The target is UPF0473 protein BPUM_2377 from Bacillus pumilus.

Target sequence: MEHGEKQITIVDDNGNEQLCEVLFTFESDHFNKSYVLYYPISEQDNEEIEIHASSFTPNENGEDGELEPIETDEEWDMIEETLNTFLDQEEEDEE

Starting nanobody, numbered sequentially along the chain: EVQLVESGGGLVQPGGSLTLSCAASGFTSRWLSVAWYRQAPGKKRELVAGIRRGRTPTYMDSVKGRFTISRDNAKNSVYLQMNSLRAEDTAVYYCAAGPVSGLRLTNYWGQGTLVTVSS

The two are predicted to dock like this:
């Protein structure tokens, strides 16, 4: 029954913890950061789901650094473009 | 507006095969996930098979090896190949999909197509 497999706990601005499903992560050489896209599990059956993003600093031990908000329009534009590219890939489903 | 229309249901004998199709209209081919669900009378709707972008397809245990989900982005369509059908596969089958625009995913459901497996 695994369709997202990776889950993370996100602390919102009010200090509340939410369990989220990770869509994917990627790295940007331009911004020298890594990014994660996710949405709250509680919203997975809603008619509309907002996809969220945060940045983090990669570490060598496989542990993710602390998540940071996305603060620039340029980063948001890149994130949307990366999501679009991810959604446009057709060949990957054969693996 | 976005619509999902299932087809291919019908009456079939045990051991037979059917191919369900789901044609999508009113949107782009940018889907995060597509899935087939089913609901038999008196039972809860259950996930039969799904494709999530970047992952291999998943199946409920009882259909593994018999059902195959596939996606054709060029035709904006999703398919469920059902082989070796059994009486317990009798249900209304629903196509579900979530296209993404910007950072928003919208979940759509079709109206369903009936599959009856009976001698």
């Amino acid at each position: 029954m695994e369709h997202g497999e990776k889950q993370i706990t996100i602390v919102d601005d009010n200090g509340n913890e939410q369990l989220c499903e990770v869509l994917f992560t990627f790295e940007s050489d331009h911004f020298n950061k890594s990014y994660v896209l996710y949405y709250p599990i509680s919203e997975q059956d809603n008619e509309e789901i907002e996809i969220h993003a945060s940045s983090f600093t990669p570490n060598e031990n496989g542990e993710d650094g602390e998540l940071e908000p996305i603060e620039t329009d340029e980063e948001w534009d890149m994130i949307e473009e990366t999501l679009n590219t991810f959604l446009d890939q057709e060949e990957e489903d054969e693996e | 507006e976005v619509q999902l229309v299932e087809s291919g249901g019908g009456l079939v004998q045990p051991g037979g095969s059917l191919t369900l199709s789901c044609a999508a209209s009113g949107f782009t081919s940018r889907w995060l996930s597509v899935a087939w669900y089913r609901q038999a009378p008196g039972k809860k709707r259950e996930l039969v098979a799904g494709i999530r972008r970047g992952r291999t397809p998943t199946y409920m245990d009882s259909v593994k090896g018999r059902f195959t989900i596939s996606r054709d982005n060029a035709k904006n369509s999703v398919y469920l190949q059902m082989n070796s059908l059994r009486a317990e596969d009798t249900a209304v089958y629903y196509c579900a999909a979530g296209p993404v625009s910007g950072l928003r995913l919208t979940n759509y459901w079709g109206q369903g197509t009936l599959v009856t497996v009976s001698s």

Every complex described here is a computed model, and every binding outcome is a prediction drawn from it rather than a measurement.

## Step 1: p.Ile51Asn and p.Val100Ile

Binder Ile51, in CDR2, makes no lasting target contact, while Val100, in CDR3, rests against target Ile51 and Leu87. With both swapped, predicted binding is far weaker, and the starting nanobody remains the working design. No reliable pose emerges, so the contacts cannot show which swap is responsible.

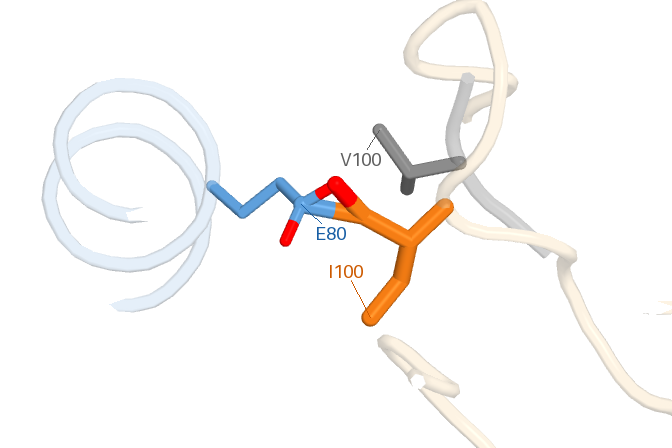
The p.Val100Ile swap near target Glu80, with the old binder overlaid on the new pose (old side chain gray, new orange, target blue). Only one of the repeated predictions is pictured each time, with dashes for its possible hydrogen bonds; the description keeps to bonds found in a majority of the models.

## Step 2: p.Leu103Phe

In CDR3, Leu103 touches target Ile51 and Trp76 and shares a backbone hydrogen bond with that isoleucine. Predicted affinity is probably lower with phenylalanine, and leucine stays. The ring adds nonpolar bulk, but the pose is too uncertain to show how it is accommodated.

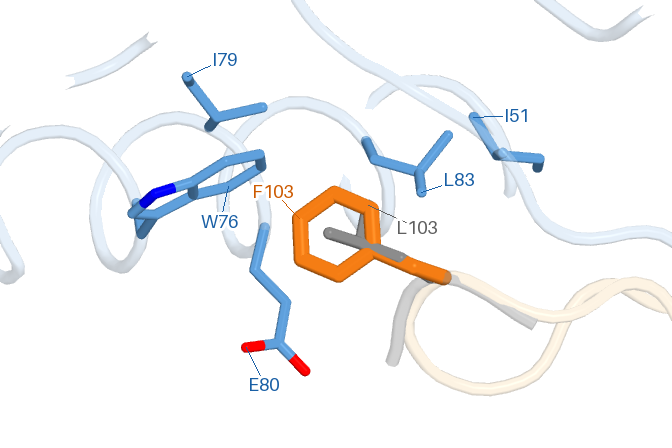
The p.Leu103Phe swap among target Ile51, Trp76, Ile79, Glu80 and Leu83.

## Step 3: p.Thr56Pro and p.Val100Ile

Thr56 in CDR2 has no regular partner, and Val100 touches target Ile51 and Leu87. The modelled interaction gets much weaker, so neither swap is kept. The binder's placement is unclear, and the cause could be proline's backbone restriction, isoleucine's bulk or both.

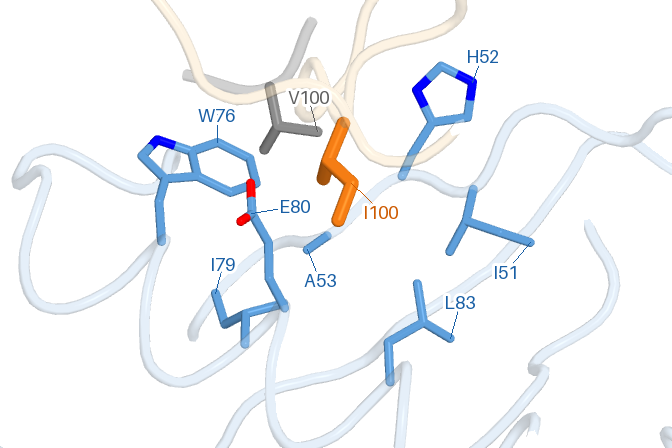
Overlay of p.Val100Ile on the new pose, near target Ile51, Trp76 and Leu83.

## Step 4: p.Leu105Met

Leu105 in CDR3 lies against target Ile49, and their backbones are hydrogen bonded. Methionine makes predicted binding far weaker and is set aside. It trades a branched side chain for a more flexible one, but without a dependable pose the loss goes unexplained.

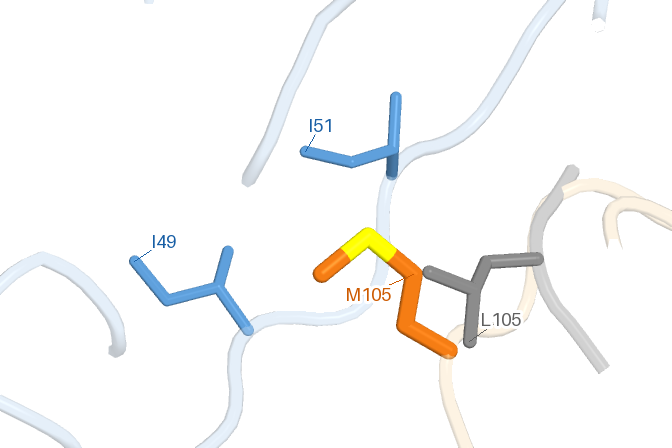
Overlay of p.Leu105Met on the new pose, beside target Ile49 and Ile51.

## Step 5: p.Thr58Glu and p.Leu105Met

The same swap beside target Ile49 now accompanies a negative charge in place of CDR2 Thr58, which has no consistent target contact. Predicted affinity is again far lower, and the working design stands. The complex is poorly defined, and glutamate evidently does not rescue the methionine variant.

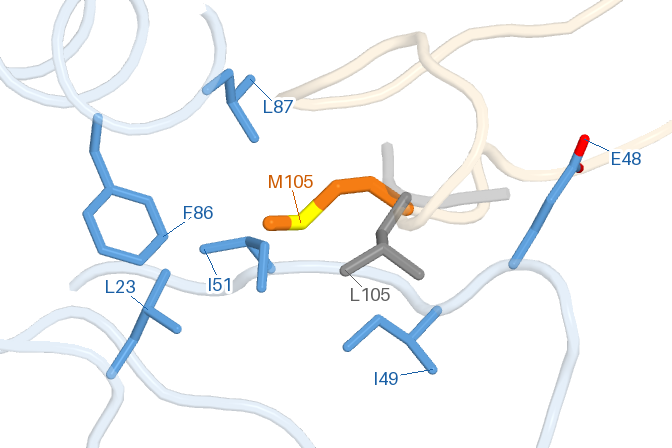
The p.Leu105Met swap with target Leu23, Ile49, Ile51 and Phe86.

## Step 6: p.Arg52Thr and p.Leu103Phe

Arg52 in CDR2 forms a salt bridge with target Glu21 and a hydrogen bond to the Val22 backbone. Leu103 contacts target Ile51 and Trp76. The pair gives much weaker predicted binding and is dropped. Threonine cannot make a salt bridge, which may contribute, although no trustworthy pose confirms this.

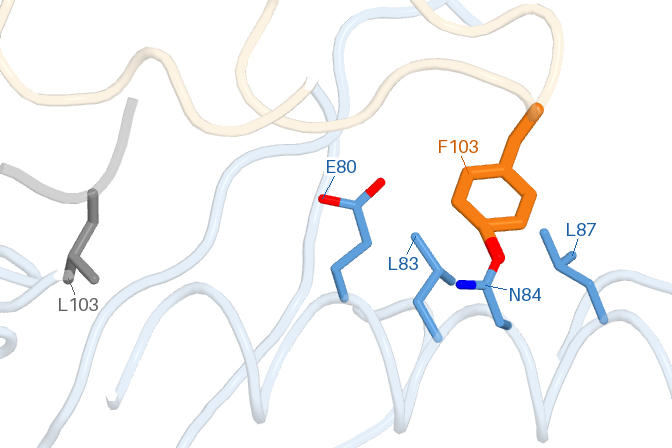
Overlay of p.Leu103Phe on the new pose, near target Glu80, Leu83, Asn84 and Leu87.

## Step 7: p.Arg52Thr and p.Arg104Ile

Both arginines form salt bridges, Arg52 with target Glu21 and CDR3 Arg104 with target Glu48. Without them the modelled interaction gets far weaker, so both remain. Removing positive charge opposite an acidic target may be costly, but the pose is unresolved and neither swap is isolated.

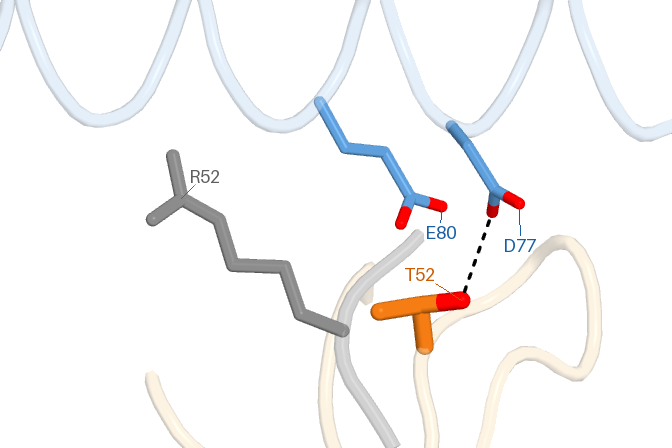
Overlay of p.Arg52Thr on the new pose, near target Asp77 and Glu80.

## Step 8: p.Leu103Phe and p.Arg104Ile

Two CDR3 neighbours change together: Leu103, against target Ile51 and Trp76, and Arg104, paired with target Glu48. Predicted binding is stronger, and this becomes the working design.

Phe103 keeps leucine's contacts, including the backbone bond, and also reaches Ile79, Glu80 and Leu83 on the target helix. Ile104 gives up the salt bridge and lies along target Glu48 and Glu50. Plausibly the ring covers more nonpolar surface while the β-branched isoleucine favors an extended backbone beside the target strand. Phenylalanine alone did not help, so any benefit from it appears to depend on its neighbour.

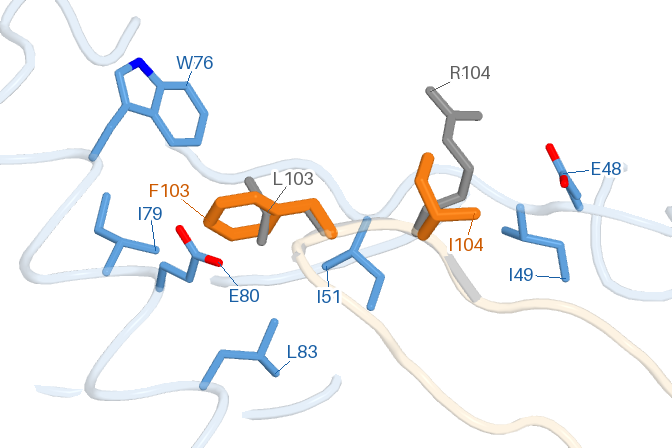
The p.Leu103Phe and p.Arg104Ile swaps with target Glu48, Ile51, Trp76, Ile79 and Leu83.

## Step 9: p.Thr28Ile and p.Trp31Leu

In CDR1, Thr28 has no persistent partner and Trp31 only grazes target Leu87. Predicted affinity is far lower after these swaps, which are discarded. No clear pose results, and such sparse original contacts do not explain the loss.

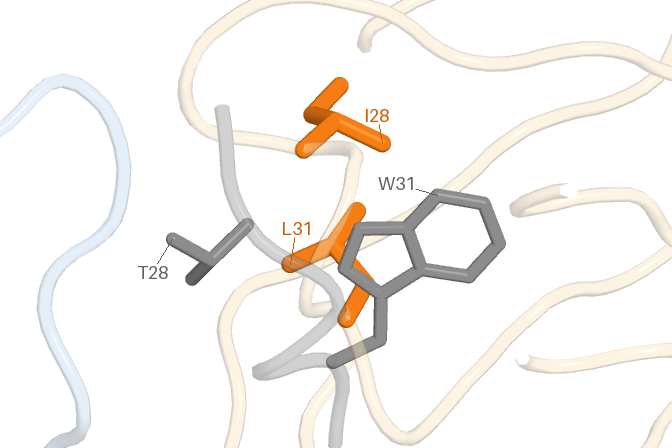
The p.Thr28Ile and p.Trp31Leu swaps, with no target residue close enough to draw.

## Step 10: p.Arg30Pro and p.Leu105Met

Arg30 in CDR1 lies across target Asn84, Leu87 and Asp88, forming a salt bridge with the last. Leu105 adjoins target Ile49. The modelled interaction becomes much weaker, and the pair is rejected. Proline removes the charge and constrains the loop, but the uncertain pose leaves its effect inseparable from methionine's.

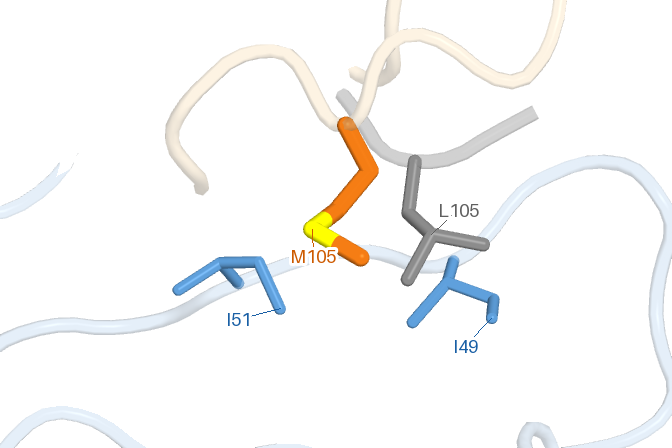
The p.Leu105Met swap beside target Ile49 and Ile51.

## Step 11: p.Gly98Ala and p.Val100Ile

Each swap adds a carbon to CDR3, where Gly98 makes no stable target contact and Val100 meets target Ile51 and Leu87. Predicted affinity is higher, and both enter the working design.

Ala98 still has no regular partner, Ile100 keeps valine's contacts, and Leu105 now also touches target Ile51. Alanine may stiffen the loop while isoleucine fills the nonpolar patch more fully. Since Ile100 also appeared in the rejected pairs of steps 1 and 3, its value probably depends on the surrounding sequence.

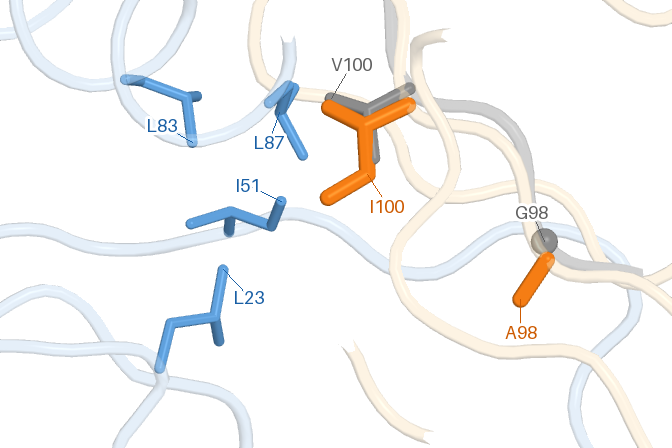
The p.Gly98Ala and p.Val100Ile swaps with target Leu23, Ile51, Leu83 and Leu87.

## Step 12: p.Thr58Glu and p.Leu105Met

The pair from step 5 returns, with Thr58 still unengaged and Leu105 now against target Ile49 and Ile51. This time predicted binding is slightly stronger, and both swaps are carried forward.

Met105 preserves leucine's contacts and extends to target Tyr39. Glu58 finds no steady partner, while framework Arg71 gains a salt bridge to target Glu91. The remodelled CDR3 may now position methionine usefully, though the small gain cannot be assigned to either swap.

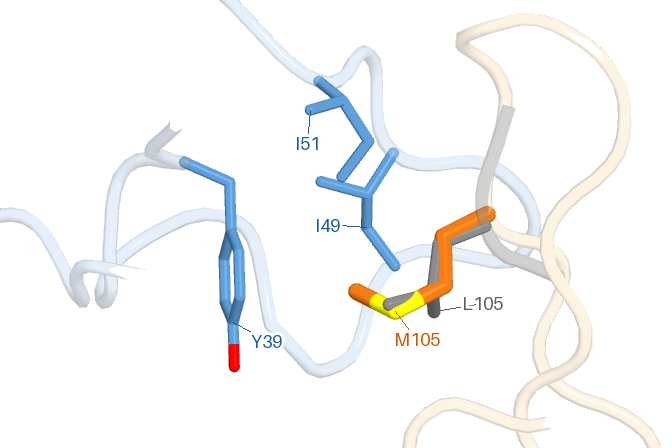
The p.Leu105Met swap with target Tyr39, Ile49 and Ile51.

## Step 13: p.Leu32Tyr

Leu32 in CDR1 touches target Leu23. With tyrosine the modelled interaction gets stronger, and the swap joins the working design.

Tyr32 retains that contact, reaches target Tyr39 and hydrogen bonds to target Glu21. Binder Arg55 shifts from target Glu5 to Lys6, Arg52 loses its bond to target Val22, and Arg71 loses its salt bridge. This single swap earns the credit, probably because a ring tipped with a hydroxyl suits a nonpolar patch with an acidic rim.

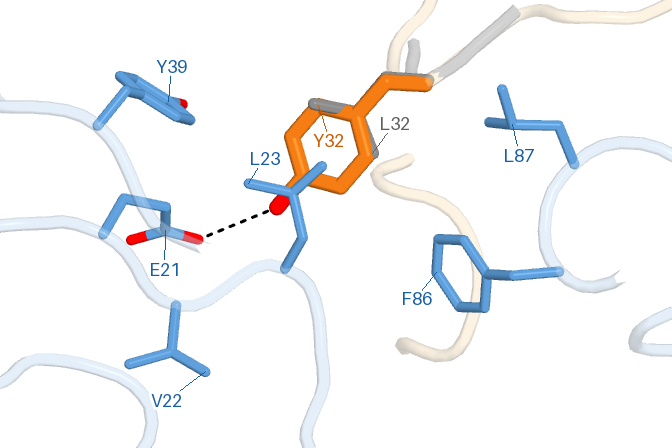
The p.Leu32Tyr swap with target Glu21, Leu23 and Tyr39.

## Step 14: p.Arg53Lys and p.Ser101Thr

Arg53 in CDR2 leans on target Phe86 and Leu87 and hydrogen bonds to the Leu87 backbone. Ser101 in CDR3 has no lasting partner. Predicted affinity is essentially unchanged, and neither swap is adopted.

Lys53 reproduces arginine's contacts and adds a bond to the target Gln89 backbone, while Thr101 stays unengaged. CDR2 gains contacts with target Asp93 and Glu94, and Tyr32 loses its hydrogen bond. Either long, basic side chain seems acceptable at position 53.

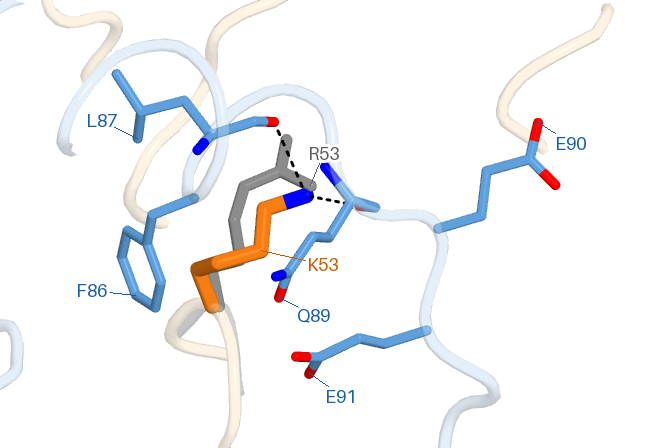
The p.Arg53Lys swap with target Phe86, Leu87 and Gln89.

## Step 15: p.Arg52Ile and p.Arg53Lys

Arg52 pairs with target Glu21, and Arg53 covers target Phe86 and Leu87. Replacing both leaves predicted binding about level, so the working design keeps its arginines.

Ile52 touches target His3, and both Lys53 and Arg71 form salt bridges with target Glu91. Tyr32 loses its bond to target Glu21 and its contact with Tyr39. Gains may offset losses, and the Arg52 salt bridge appears dispensable in this setting.

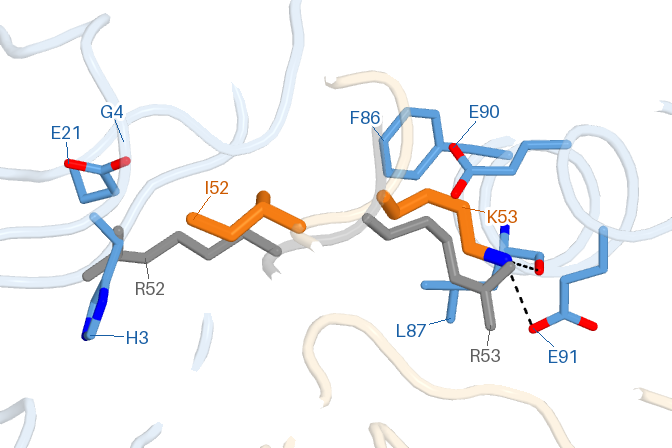
The p.Arg52Ile and p.Arg53Lys swaps with target His3, Glu21, Phe86, Leu87 and Glu91.

## Step 16: p.Arg53Lys and p.Met105Leu

Arg53 sits on target Phe86 and Leu87, and Met105 spans target Tyr39, Ile49 and Ile51. The modelled interaction hardly changes, and the swaps are not retained.

Lys53 adds a salt bridge to target Glu91. Leu105 holds both isoleucines but misses target Tyr39, and Tyr32 loses the same contacts as in step 15. The result suggests that methionine's extra reach is at most a modest advantage.

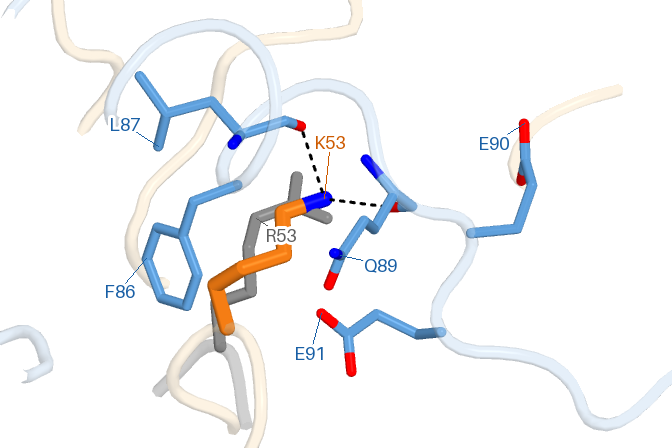
The p.Arg53Lys swap with target Phe86, Leu87, Gln89 and Glu91.

## Step 17: p.Arg55Val and p.Met105Leu

Arg55 in CDR2 forms a salt bridge with target Glu21 and bonds to the Val22 backbone, while lying against the like-charged Lys6. Met105 touches target Tyr39, Ile49 and Ile51. Predicted binding is weaker, and the working design is unchanged.

Val55 touches only target Glu5, Leu105 again misses target Tyr39, and Tyr32 loses its hydrogen bond. New salt bridges from binder Arg52, Arg53 and Arg71 do not compensate. Because leucine was tolerated in step 16, losing Arg55 is the likelier cause, although that swap is never tested alone.

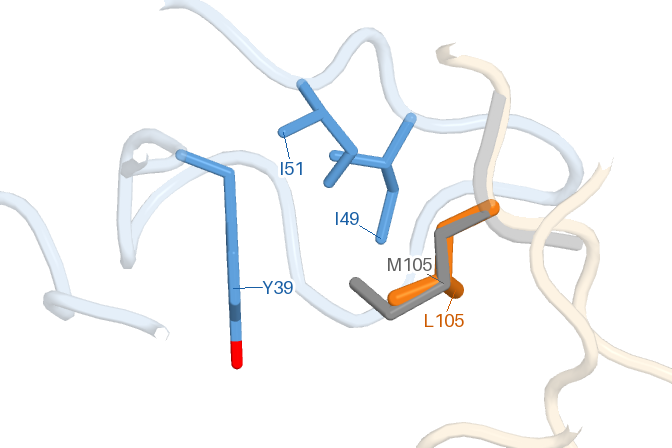
The p.Met105Leu swap with target Tyr39, Ile49 and Ile51.

## What the predictions favor

The best design comes from step 13 and carries p.Leu32Tyr, p.Thr58Glu, p.Gly98Ala, p.Val100Ile, p.Leu103Phe, p.Arg104Ile and p.Leu105Met. Its predicted affinity is far higher than that of the starting nanobody, and its interface is modelled with confidence.

Final sequence: EVQLVESGGGLVQPGGSLTLSCAASGFTSRWYSVAWYRQAPGKKRELVAGIRRGRTPEYMDSVKGRFTISRDNAKNSVYLQMNSLRAEDTAVYYCAAAPISGFIMTNYWGQGTLVTVSS

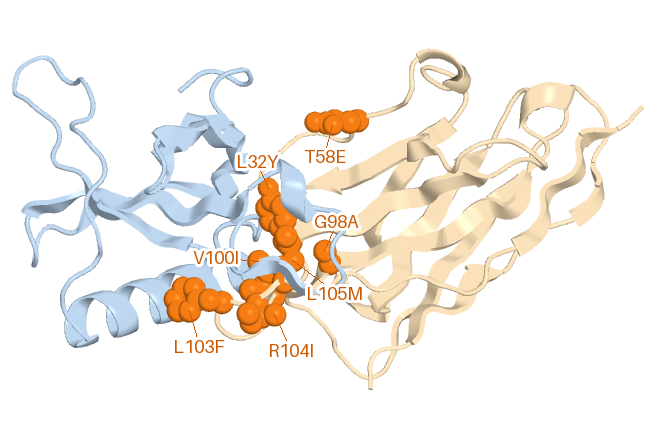
The whole final complex, with the target pale blue, the binder pale orange and the changed side chains as orange spheres.

The predictions favor a CDR3 whose backbone, at positions 103, 105 and 107, hydrogen bonds to target Ile51, Ile49 and Glu47. Its preferred side chains are largely nonpolar: Phe103 together with Ile104, Ile100 together with Ala98, and methionine or leucine at 105.

Around this core, the models favor tyrosine at binder position 32, beside target Leu23 and Tyr39. Long basic side chains line the rim, with Arg30 facing target Asp88, Arg55 and the more replaceable Arg52 facing target Glu21, and arginine or lysine at 53 over target Phe86 and Leu87.

The predictions discourage the tested pairs that put proline into CDR1 or CDR2, or that replace binder Trp31, Ile51 or Arg55, although none of those swaps is isolated. They also caution against judging a side chain in only one setting: Ile100, Phe103 and Met105 each appear in rejected designs before finding a place in the one with the strongest predicted binding.